User: How can a nanobody grip a surface that mixes hydrophobic side chains, exposed strand backbone and charges of both signs? The target is LPXK, a probable mitochondrial tetraacyldisaccharide 4'-kinase from Arabidopsis thaliana.

Target sequence: IASSLYGVALQIRRSLYRYSLLQKHRLPVPVISVGNLSWGGNGKTPMVEYISQFLVDSGLTPLILTRGYAGGDEVKMLERHLRGGPVKIGVGANRAATAALFLDKYGCVDSSSLRSFFDLHERAQVWTISEKIGCIILDDGMQHWSLSRDLEIVMLNGLNPWGNGHLMPHGPLREPLLALERADVAVVHHVDLITKQSLRDIENMIQGFKKSIPIFYSKMVPKYLFDVKNARSHVALEALRCASVLCVSAIGSADAFVKSIEMTGAHYVDRLDFSDHHLFEAEDVETMSRRAKGLEHKSNCKPIIVVTEKDYDRDPEILKCLDSYTVLVLCSELQITPILETDVDSFNYTLMKALAAKFYVSS

Starting nanobody: QVQLVESGGGVVQPGRSLRLSCAASGFTFSSYAMGWYRQAPGKQRELVASISSGGSTINYADSVKGRFTISRDNSKNTMYLQMNSLKPEDTAVYYCARVEVYDTSGSWEVFDYWGQGTQVTVSS

The two are predicted to dock like this:
Amino acid sequence: IASSLYGVALQIRRSLYRYSLLQKHRLPVPVISVGNLSWGGNGKTPMVEYISQFLVDSGLTPLILTRGYAGGDEVKMLERHLRGGPVKIGVGANRAATAALFLDKYGCVDSSSLRSFFDLHERAQVWTISEKIGCIILDDGMQHWSLSRDLEIVMLNGLNPWGNGHLMPHGPLREPLLALERADVAVVHHVDLITKQSLRDIENMIQGFKKSIPIFYSKMVPKYLFDVKNARSHVALEALRCASVLCVSAIGSADAFVKSIEMTGAHYVDRLDFSDHHLFEAEDVETMSRRAKGLEHKSNCKPIIVVTEKDYDRDPEILKCLDSYTVLVLCSELQITPILETDVDSFNYTLMKALAAKFYVSS
Amino acid sequence: QVQLVESGGGVVQPGRSLRLSCAASGFTFSSYAMGWYRQAPGKQRELVASISSGGSTINYADSVKGRFTISRDNSKNTMYLQMNSLKPEDTAVYYCARVEVYDTSGSWEVFDYWGQGTQVTVSS
Repeated sequence: IASSLYGVALQIRRSLYRYSLLQKHRLPVPVISVGNLSWGGNGKTPMVEYISQFLVDSGLTPLILTRGYAGGDEVKMLERHLRGGPVKIGVGANRAATAALFLDKYGCVDSSSLRSFFDLHERAQVWTISEKIGCIILDDGMQHWSLSRDLEIVMLNGLNPWGNGHLMPHGPLREPLLALERADVAVVHHVDLITKQSLRDIENMIQGFKKSIPIFYSKMVPKYLFDVKNARSHVALEALRCASVLCVSAIGSADAFVKSIEMTGAHYVDRLDFSDHHLFEAEDVETMSRRAKGLEHKSNCKPIIVVTEKDYDRDPEILKCLDSYTVLVLCSELQITPILETDVDSFNYTLMKALAAKFYVSS
Repeated sequence: QVQLVESGGGVVQPGRSLRLSCAASGFTFSSYAMGWYRQAPGKQRELVASISSGGSTINYADSVKGRFTISRDNSKNTMYLQMNSLKPEDTAVYYCARVEVYDTSGSWEVFDYWGQGTQVTVSS
């Protein structure tokens, strides 16, 4: 019943925007939305970071807009990864107001300069651009209809793209699958952890809602670990080989995390899954200790506790309370996975072409 | 309509403690970062402490670090300021404020709503 009421509310909102009874804000720079249809593990935040770094490398200064929803883990991780670079991160519940304040404070690149940028970039020429904001990225932006976007990217968790097919609270869907009609690009995440048949089924479902939508593929690539007691440490993935590992996470895609650890060659892998965005408390630390002690007895070796970057960034200090055990943070990067050798270039090209279209004088 | 109501102020001797509360209504409290400001007689308002929407990011003015603790309970729509080891220079009107926007890289904030304030007086 609650999901049915939620579904009706979504239809009313959709109709209000369709018939122009609610107004969308237009911004003077290109706007990319990275979002999802369901809660959990879709690769949204890593994609925001990927696009941000690509734009910086291309000579544009991006502004990331986020709500800073409960926990604020996405903001902390993004800030830690992007610190020292030119990217601006604006936090506020009202994305349009946040955008306006940042554009007023830092300025925005004018239309003619942006048009020149996109023309030169297509020809693979080096561009040096203003420190002013040249592009806005909406983190978790799909359900934020009050801002016009120039590109809607929808992330799908390849391991569980639809959940049970029901809207919240009965299932994990934030909108009906029909909302895929609004997407300009779909990205299936975790493609390295699913079968070819599952991938085809996902593609067919997406194309059932929007036949011509470009579909790209991504995965997380583990790179290294660091010790929670020394964030500057770099521990090779090989440290987990033949080890007993307790995977602890409070993320939307715990299965992907655990599978990544299993692929390191660990001898025993146990898991302790918390709900997505769960903030660890002293009771949870006690539970982690008890589980690790149980694994220690079972495996006859002292286990290593491994957490995700999101879990670390939520509260770095609470994890240090596990004095009896080594606690490592798994650091991974998003990679666009080619099905054809040109898929990476095709995604970046699609991104730039869509943004350039904002400035073309055409029909 | 947004309302922020401070309480817990009073007159105390130096070295003692007070706990301020800010009861919030008229908006989704858990979606907003919040802050405490103070204004001493003849002085400009100054930031005392701020706290993110989830409570995980906290900032303090240098003058209060180690003495004051900001916290929030999103289930009760309330923000708190525990003020220990109070000094005469802490005497001010303390205001609860809602953060509209902040910049993680530039360390600036914009506040859109303020409470009426509560008086804290530290005197012998």

Expert: It has to cover nonpolar surface while giving partners to the polar groups it shields from water. All structures and outcomes here are predictions, not measurements. Numbering runs sequentially along each chain, without an antibody scheme. Each variant is built from and compared with the parent, the best design so far.

User: What would you anticipate from Tyr102 to Trp, Asp103 to Glu and Trp108 to Tyr in the binder's CDR3?

Expert: A predicted decline, so the parent stays. Trp102 keeps the contacts with target Val91, and Glu103 adds packing against target Tyr106. Tyr108, however, loses tryptophan's packing and hydrogen bond with that tyrosine, a possible cost that this variant cannot isolate.

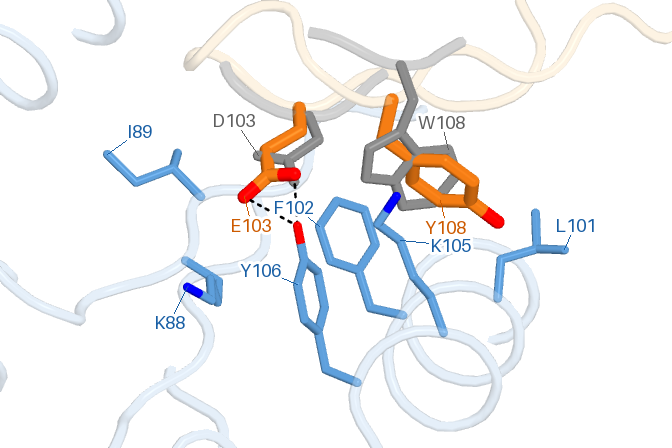
Trp108 to Tyr and Asp103 to Glu near target Phe102 and Tyr106, with old side chains gray, new ones orange and target residues blue. These views use one predicted model apiece and draw its polar contacts as dashes; a bond that most other predictions lack is treated as absent in the text.

User: Are Trp108 to Tyr and Val110 to Arg gain-of-affinity substitutions?

Expert: No, predicted affinity is about unchanged, and neither is kept. Tyr108 loses lasting contact, while Arg110 still lies against target Leu101. The binder shifts, shedding some CDR1 and CDR2 contacts, but its Asp103 gains a salt bridge to target Lys105, which may compensate.

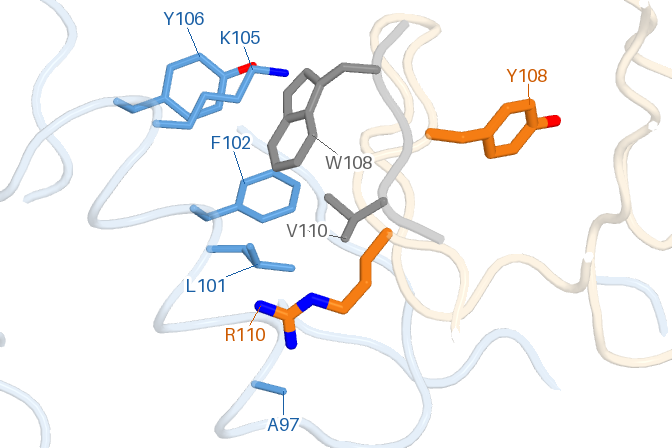
Trp108 to Tyr and Val110 to Arg near target Leu101 and Lys105.

User: Do Thr104 to Ser, Ser107 to Tyr and Trp108 to Tyr leave binding intact?

Expert: No, they severely impair predicted binding and are dropped. The parent's Thr104 rests against target Glu79 and Ile89, so losing its methyl group might matter. The variant cannot be placed reliably, though, so contacts cannot establish a cause.

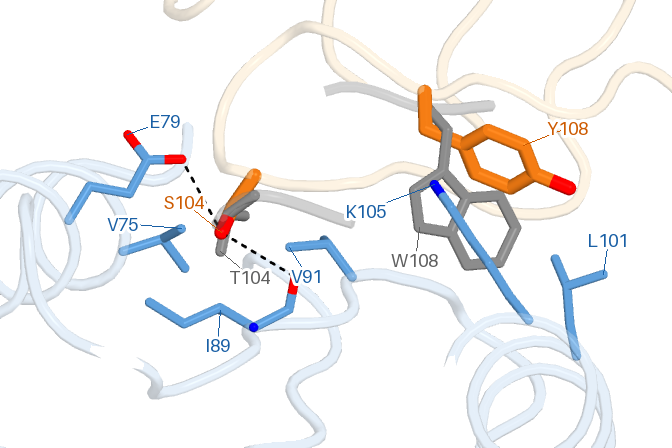
Thr104 to Ser and Trp108 to Tyr near target Ile89 and Leu101, with the parent overlaid on the new pose.

User: Could you say whether Ser31 to Glu, Ser56 to Asp, Tyr102 to Trp and Asp103 to Glu are favourable?

Expert: They are predicted to be neutral together, so the parent stands. In CDR1, Glu31 turns a hydrogen bond with target Arg67 into a salt bridge. Perhaps offsetting this, binder Thr104 loses its packing and backbone hydrogen bond with target Ile89.

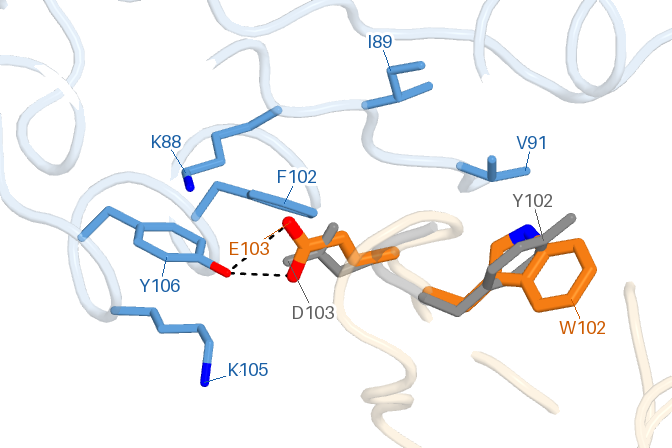
Asp103 to Glu and Tyr102 to Trp near target Val91, Phe102 and Tyr106.

User: How's binding affected by Ser31 to Asp, Glu100 to Gln, Asp103 to Glu, Ser107 to Glu and Trp108 to Tyr?

Expert: Positively, in the prediction, and this becomes the parent. Asp31 forms a salt bridge with target Arg67. Gln100 settles against target Leu101, plausibly because a neutral amide is easier to bury than a carboxylate. The longer Glu103 adds packing on target Tyr106, which Glu107 only grazes, and Tyr108 hydrogen-bonds to the target's Leu101 backbone. No single substitution can take the credit.

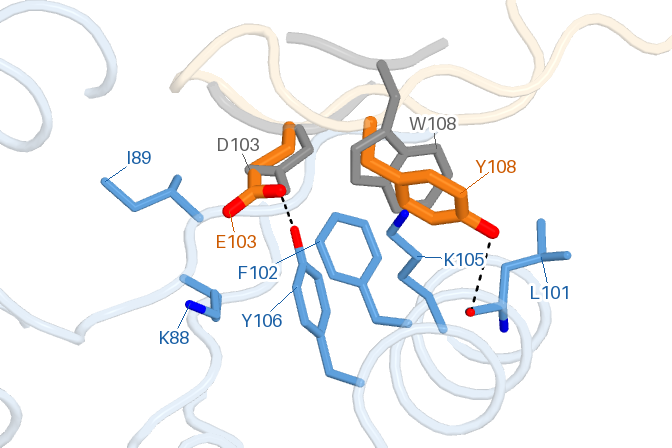
Trp108 to Tyr and Asp103 to Glu near target Leu101, Phe102 and Tyr106.

User: What would you expect from Ser30 to Asp, Gln100 to Glu and Glu107 to Tyr?

Expert: A large predicted decline, so none is retained. Asp30 and Tyr107 find no stable partner. Glu100 gives up the packing on target Leu101, suggesting that an acid suits this spot poorly, and binder Ser53 loses its hydrogen bond to target Gly68.

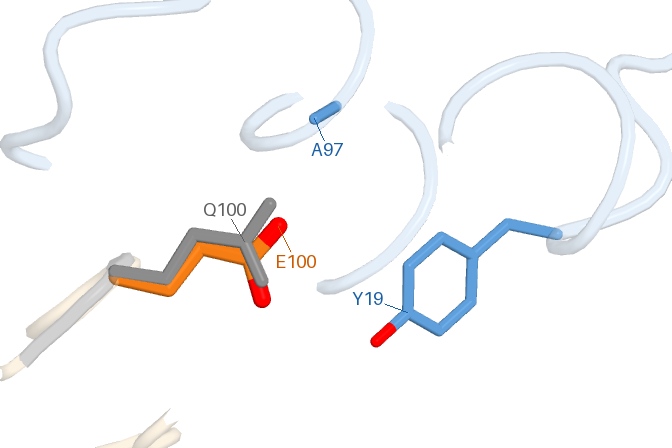
Gln100 to Glu with target Tyr19 and Ala97, the parent overlaid on the new pose.

User: Do Asp31 to Ser, Thr104 to Ile and Glu107 to Lys gain affinity?

Expert: No, they reduce predicted affinity and are discarded. Ile104 keeps threonine's contacts and reaches target Val75 too, while Lys107 stays peripheral. Ser31 cannot form the salt bridge to target Arg67, a loss that may outweigh the added packing.

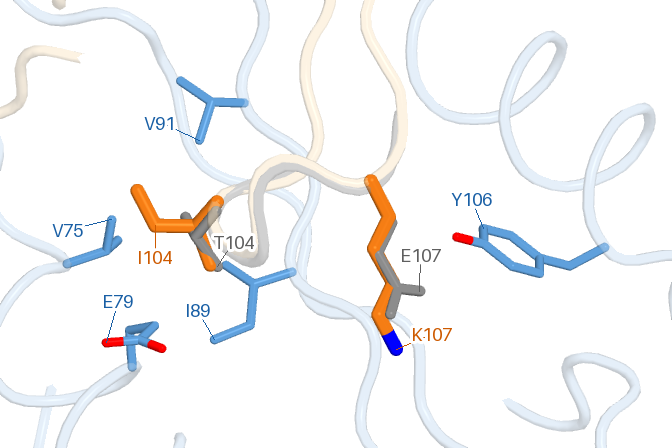
Thr104 to Ile and Glu107 to Lys near target Val75, Ile89 and Tyr106.

User: Does binding survive Ala33 to Tyr, Ser56 to Asp and Glu107 to Lys?

Expert: Yes, it is predicted to be essentially untouched, and the parent stays. In CDR2, Asp56 gains a salt bridge to target Lys76, but binder Asp31 loses its bridge and Ser53 and Gln100 lose contacts, so the effects may cancel. Tyr33 and Lys107 merely brush the target.

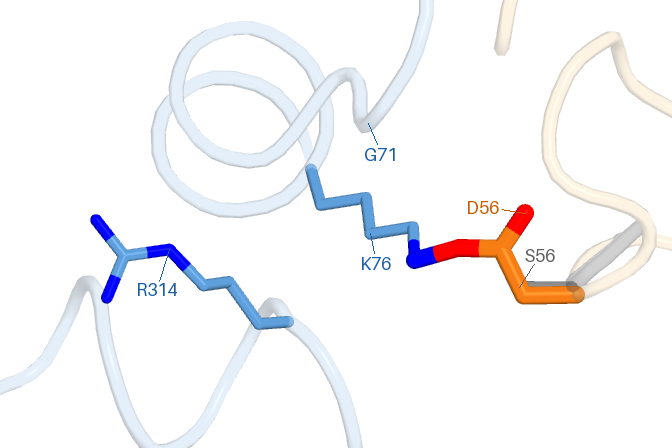
Ser56 to Asp near target Gly71 and Lys76, with the parent overlaid on the new pose.

User: Is combining Ser50 to Leu, Ser56 to Asp, Glu107 to Lys and Glu109 to Arg favourable?

Expert: Yes, the prediction is favourable, and all four carry forward. Where Ser56 hydrogen-bonds to target Gly71 and Lys76, Asp56 packs against both and pairs its charge with the lysine. This time the other contacts survive, which may explain the gain. The remaining substitutions make little or no contact but could act indirectly.

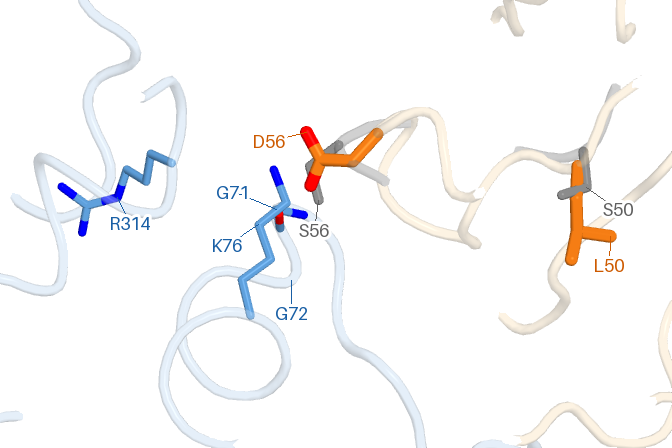
Ser56 to Asp and Ser50 to Leu with target Gly71 and Lys76.

User: How does binding respond to Thr57 to Trp, Gln100 to Lys and Tyr102 to Trp?

Expert: Hardly at all, as modelled, so the parent remains. Unlike threonine, the broad Trp57 ring covers target Val75, Lys76 and Glu79. Lys100 and Trp102 preserve existing contacts, but binder Asp56 loses its salt bridge, possibly cancelling the benefit.

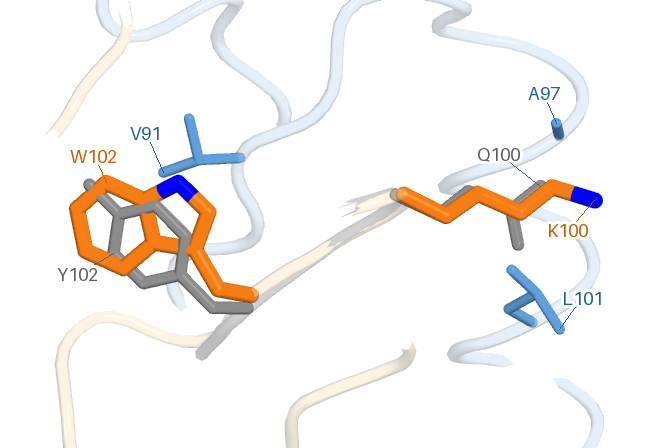
Gln100 to Lys and Tyr102 to Trp near target Val91 and Leu101.

User: What would you anticipate from Tyr102 to Trp alone?

Expert: A decline in predicted binding, so it is not adopted. Either residue packs against target Val91 and pairs with its backbone. Elsewhere, binder Asp56 trades its salt bridge with target Lys76 for a backbone hydrogen bond, so the larger ring's cost may be indirect.

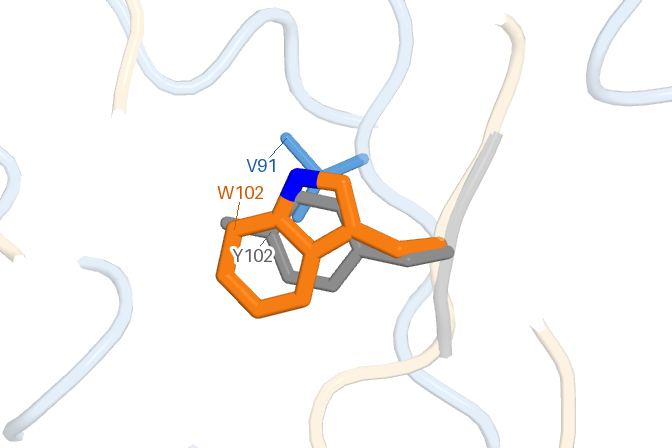
Tyr102 to Trp beside target Val91.

User: Do Ser30 to Arg, Thr57 to Tyr and Tyr102 to Trp raise affinity?

Expert: No, computed affinity is about the same, and the parent holds. Arg30 and Tyr57 only skim target Tyr69 and Lys76, respectively. Binder Asp56 loses its salt bridge and sits near the like-charged target Asp73, while binder Ser53 gains packing on Tyr69. These contacts do not clearly explain the tie.

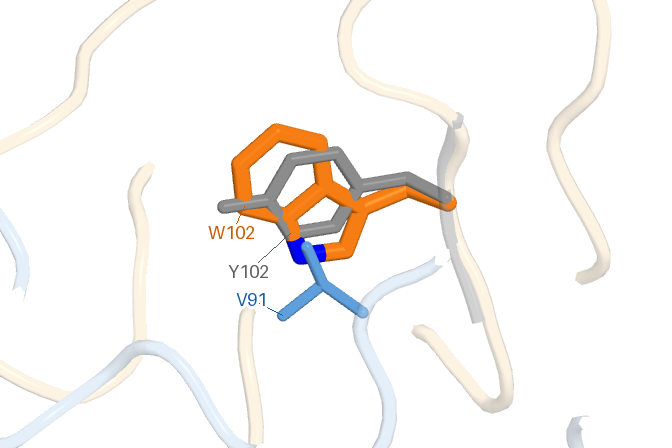
Tyr102 to Trp beside target Val91.

User: Do Leu50 to Phe, Thr57 to Trp, Ile58 to Thr, Gln100 to Lys and Tyr102 to Trp leave binding intact?

Expert: Yes, and predicted binding improves slightly, making this the parent. Trp57 again covers target Val75, Lys76 and Glu79 as binder Asp56 loses its salt bridge. Only Phe50 and Thr58 distinguish this from the earlier neutral Trp57 variant. Neither steadily touches the target, so contacts leave the small gain unexplained.

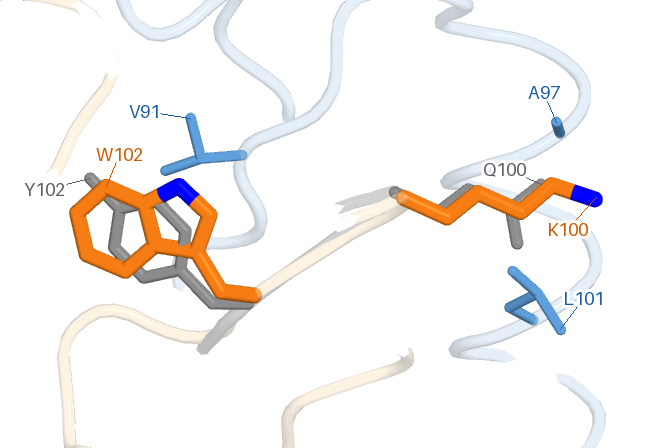
Gln100 to Lys and Tyr102 to Trp near target Val91, Ala97 and Leu101.

User: How's binding affected by Val101 to Tyr and Trp102 to Phe?

Expert: Very negatively, by prediction, and both are dropped. Compact Val101 fits against target Thr98, Leu101 and Phe102. Tyrosine loses that phenylalanine and extends toward target Gly92, Asn94 and Ala97, while binder Tyr32, Asp56 and Lys100 lose packing. The binder's new Phe102 retains the contacts with target Val91, so bulk at 101 is the likelier cause.

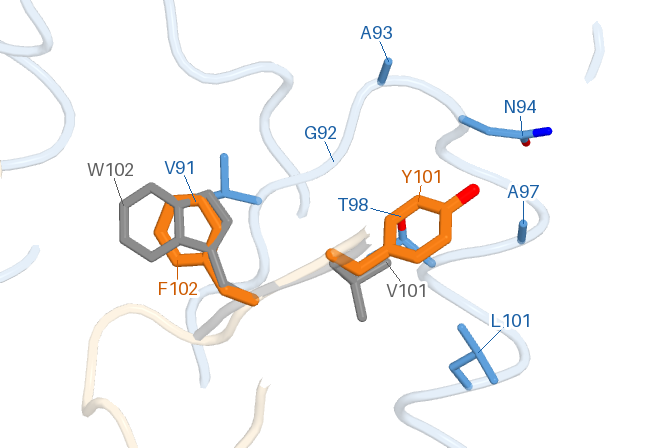
Val101 to Tyr and Trp102 to Phe near target Val91, Asn94, Thr98 and Leu101.

User: If you tried Tyr108 to Leu, what would you expect?

Expert: Weaker predicted binding, so tyrosine stays. Leucine still packs against target Phe102 and Lys105, but the hydrogen bond to the target's Leu101 backbone disappears, and binder Lys100 loses its packing. Hydrophobicity alone seems a poor replacement for a ring bearing a hydroxyl.

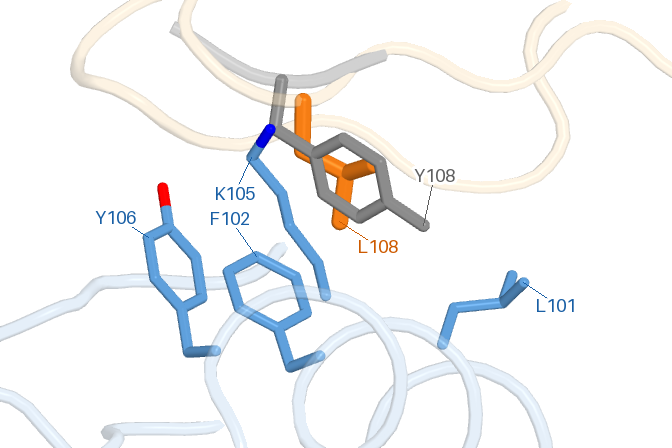
Tyr108 to Leu near target Leu101, Phe102 and Lys105.

User: Which design is best overall?

Expert: The variant that introduces Phe50 and Thr58, which is predicted to bind far better than the start and has a confidently modelled interface.

Its sequence: QVQLVESGGGVVQPGRSLRLSCAASGFTFSDYAMGWYRQAPGKQRELVAFISSGGDWTNYADSVKGRFTISRDNSKNTMYLQMNSLKPEDTAVYYCARVKVWETSGKYRVFDYWGQGTQVTVSS

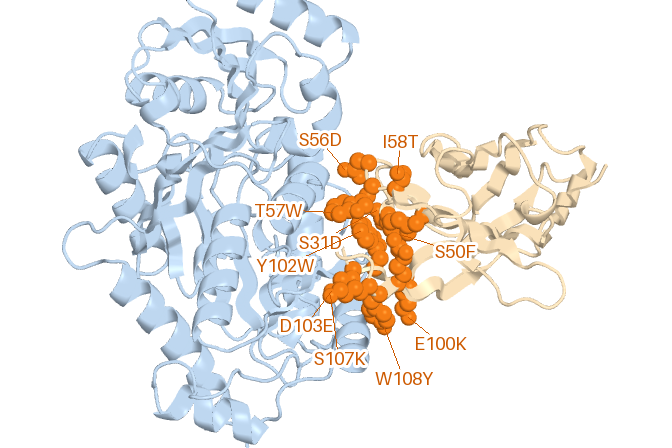
The whole final complex, target pale blue and binder pale orange, with side chains that differ from the start as orange spheres.

User: What does this target want from a binder?

Expert: The predictions favour a CDR3 that pairs with a strand and covers the neighbouring helix. Binder positions 102 and 104 bond through their backbones to target Val91 and Ile89. Threonine serves at 104 and an aromatic at 102, where tyrosine beats tryptophan in isolation. Against the helix, the predictions favour compact Val101, glutamine or lysine at 100, Glu103 reaching target Tyr106, and a hydrogen-bonding aromatic at 108.

Around this core, binder Tyr32 meets target Ala93, Ser53 bonds to target Gly68, and Asp56 and the broad Trp57 lie against target Lys76. Acids at 31 and 56 accompany gains, although neither salt bridge features in the final interface.

The predictions argue against leucine at 108 and, less certainly because other substitutions come with them, a bulky ring at 101, a return to glutamate at 100, and serine or isoleucine at 104.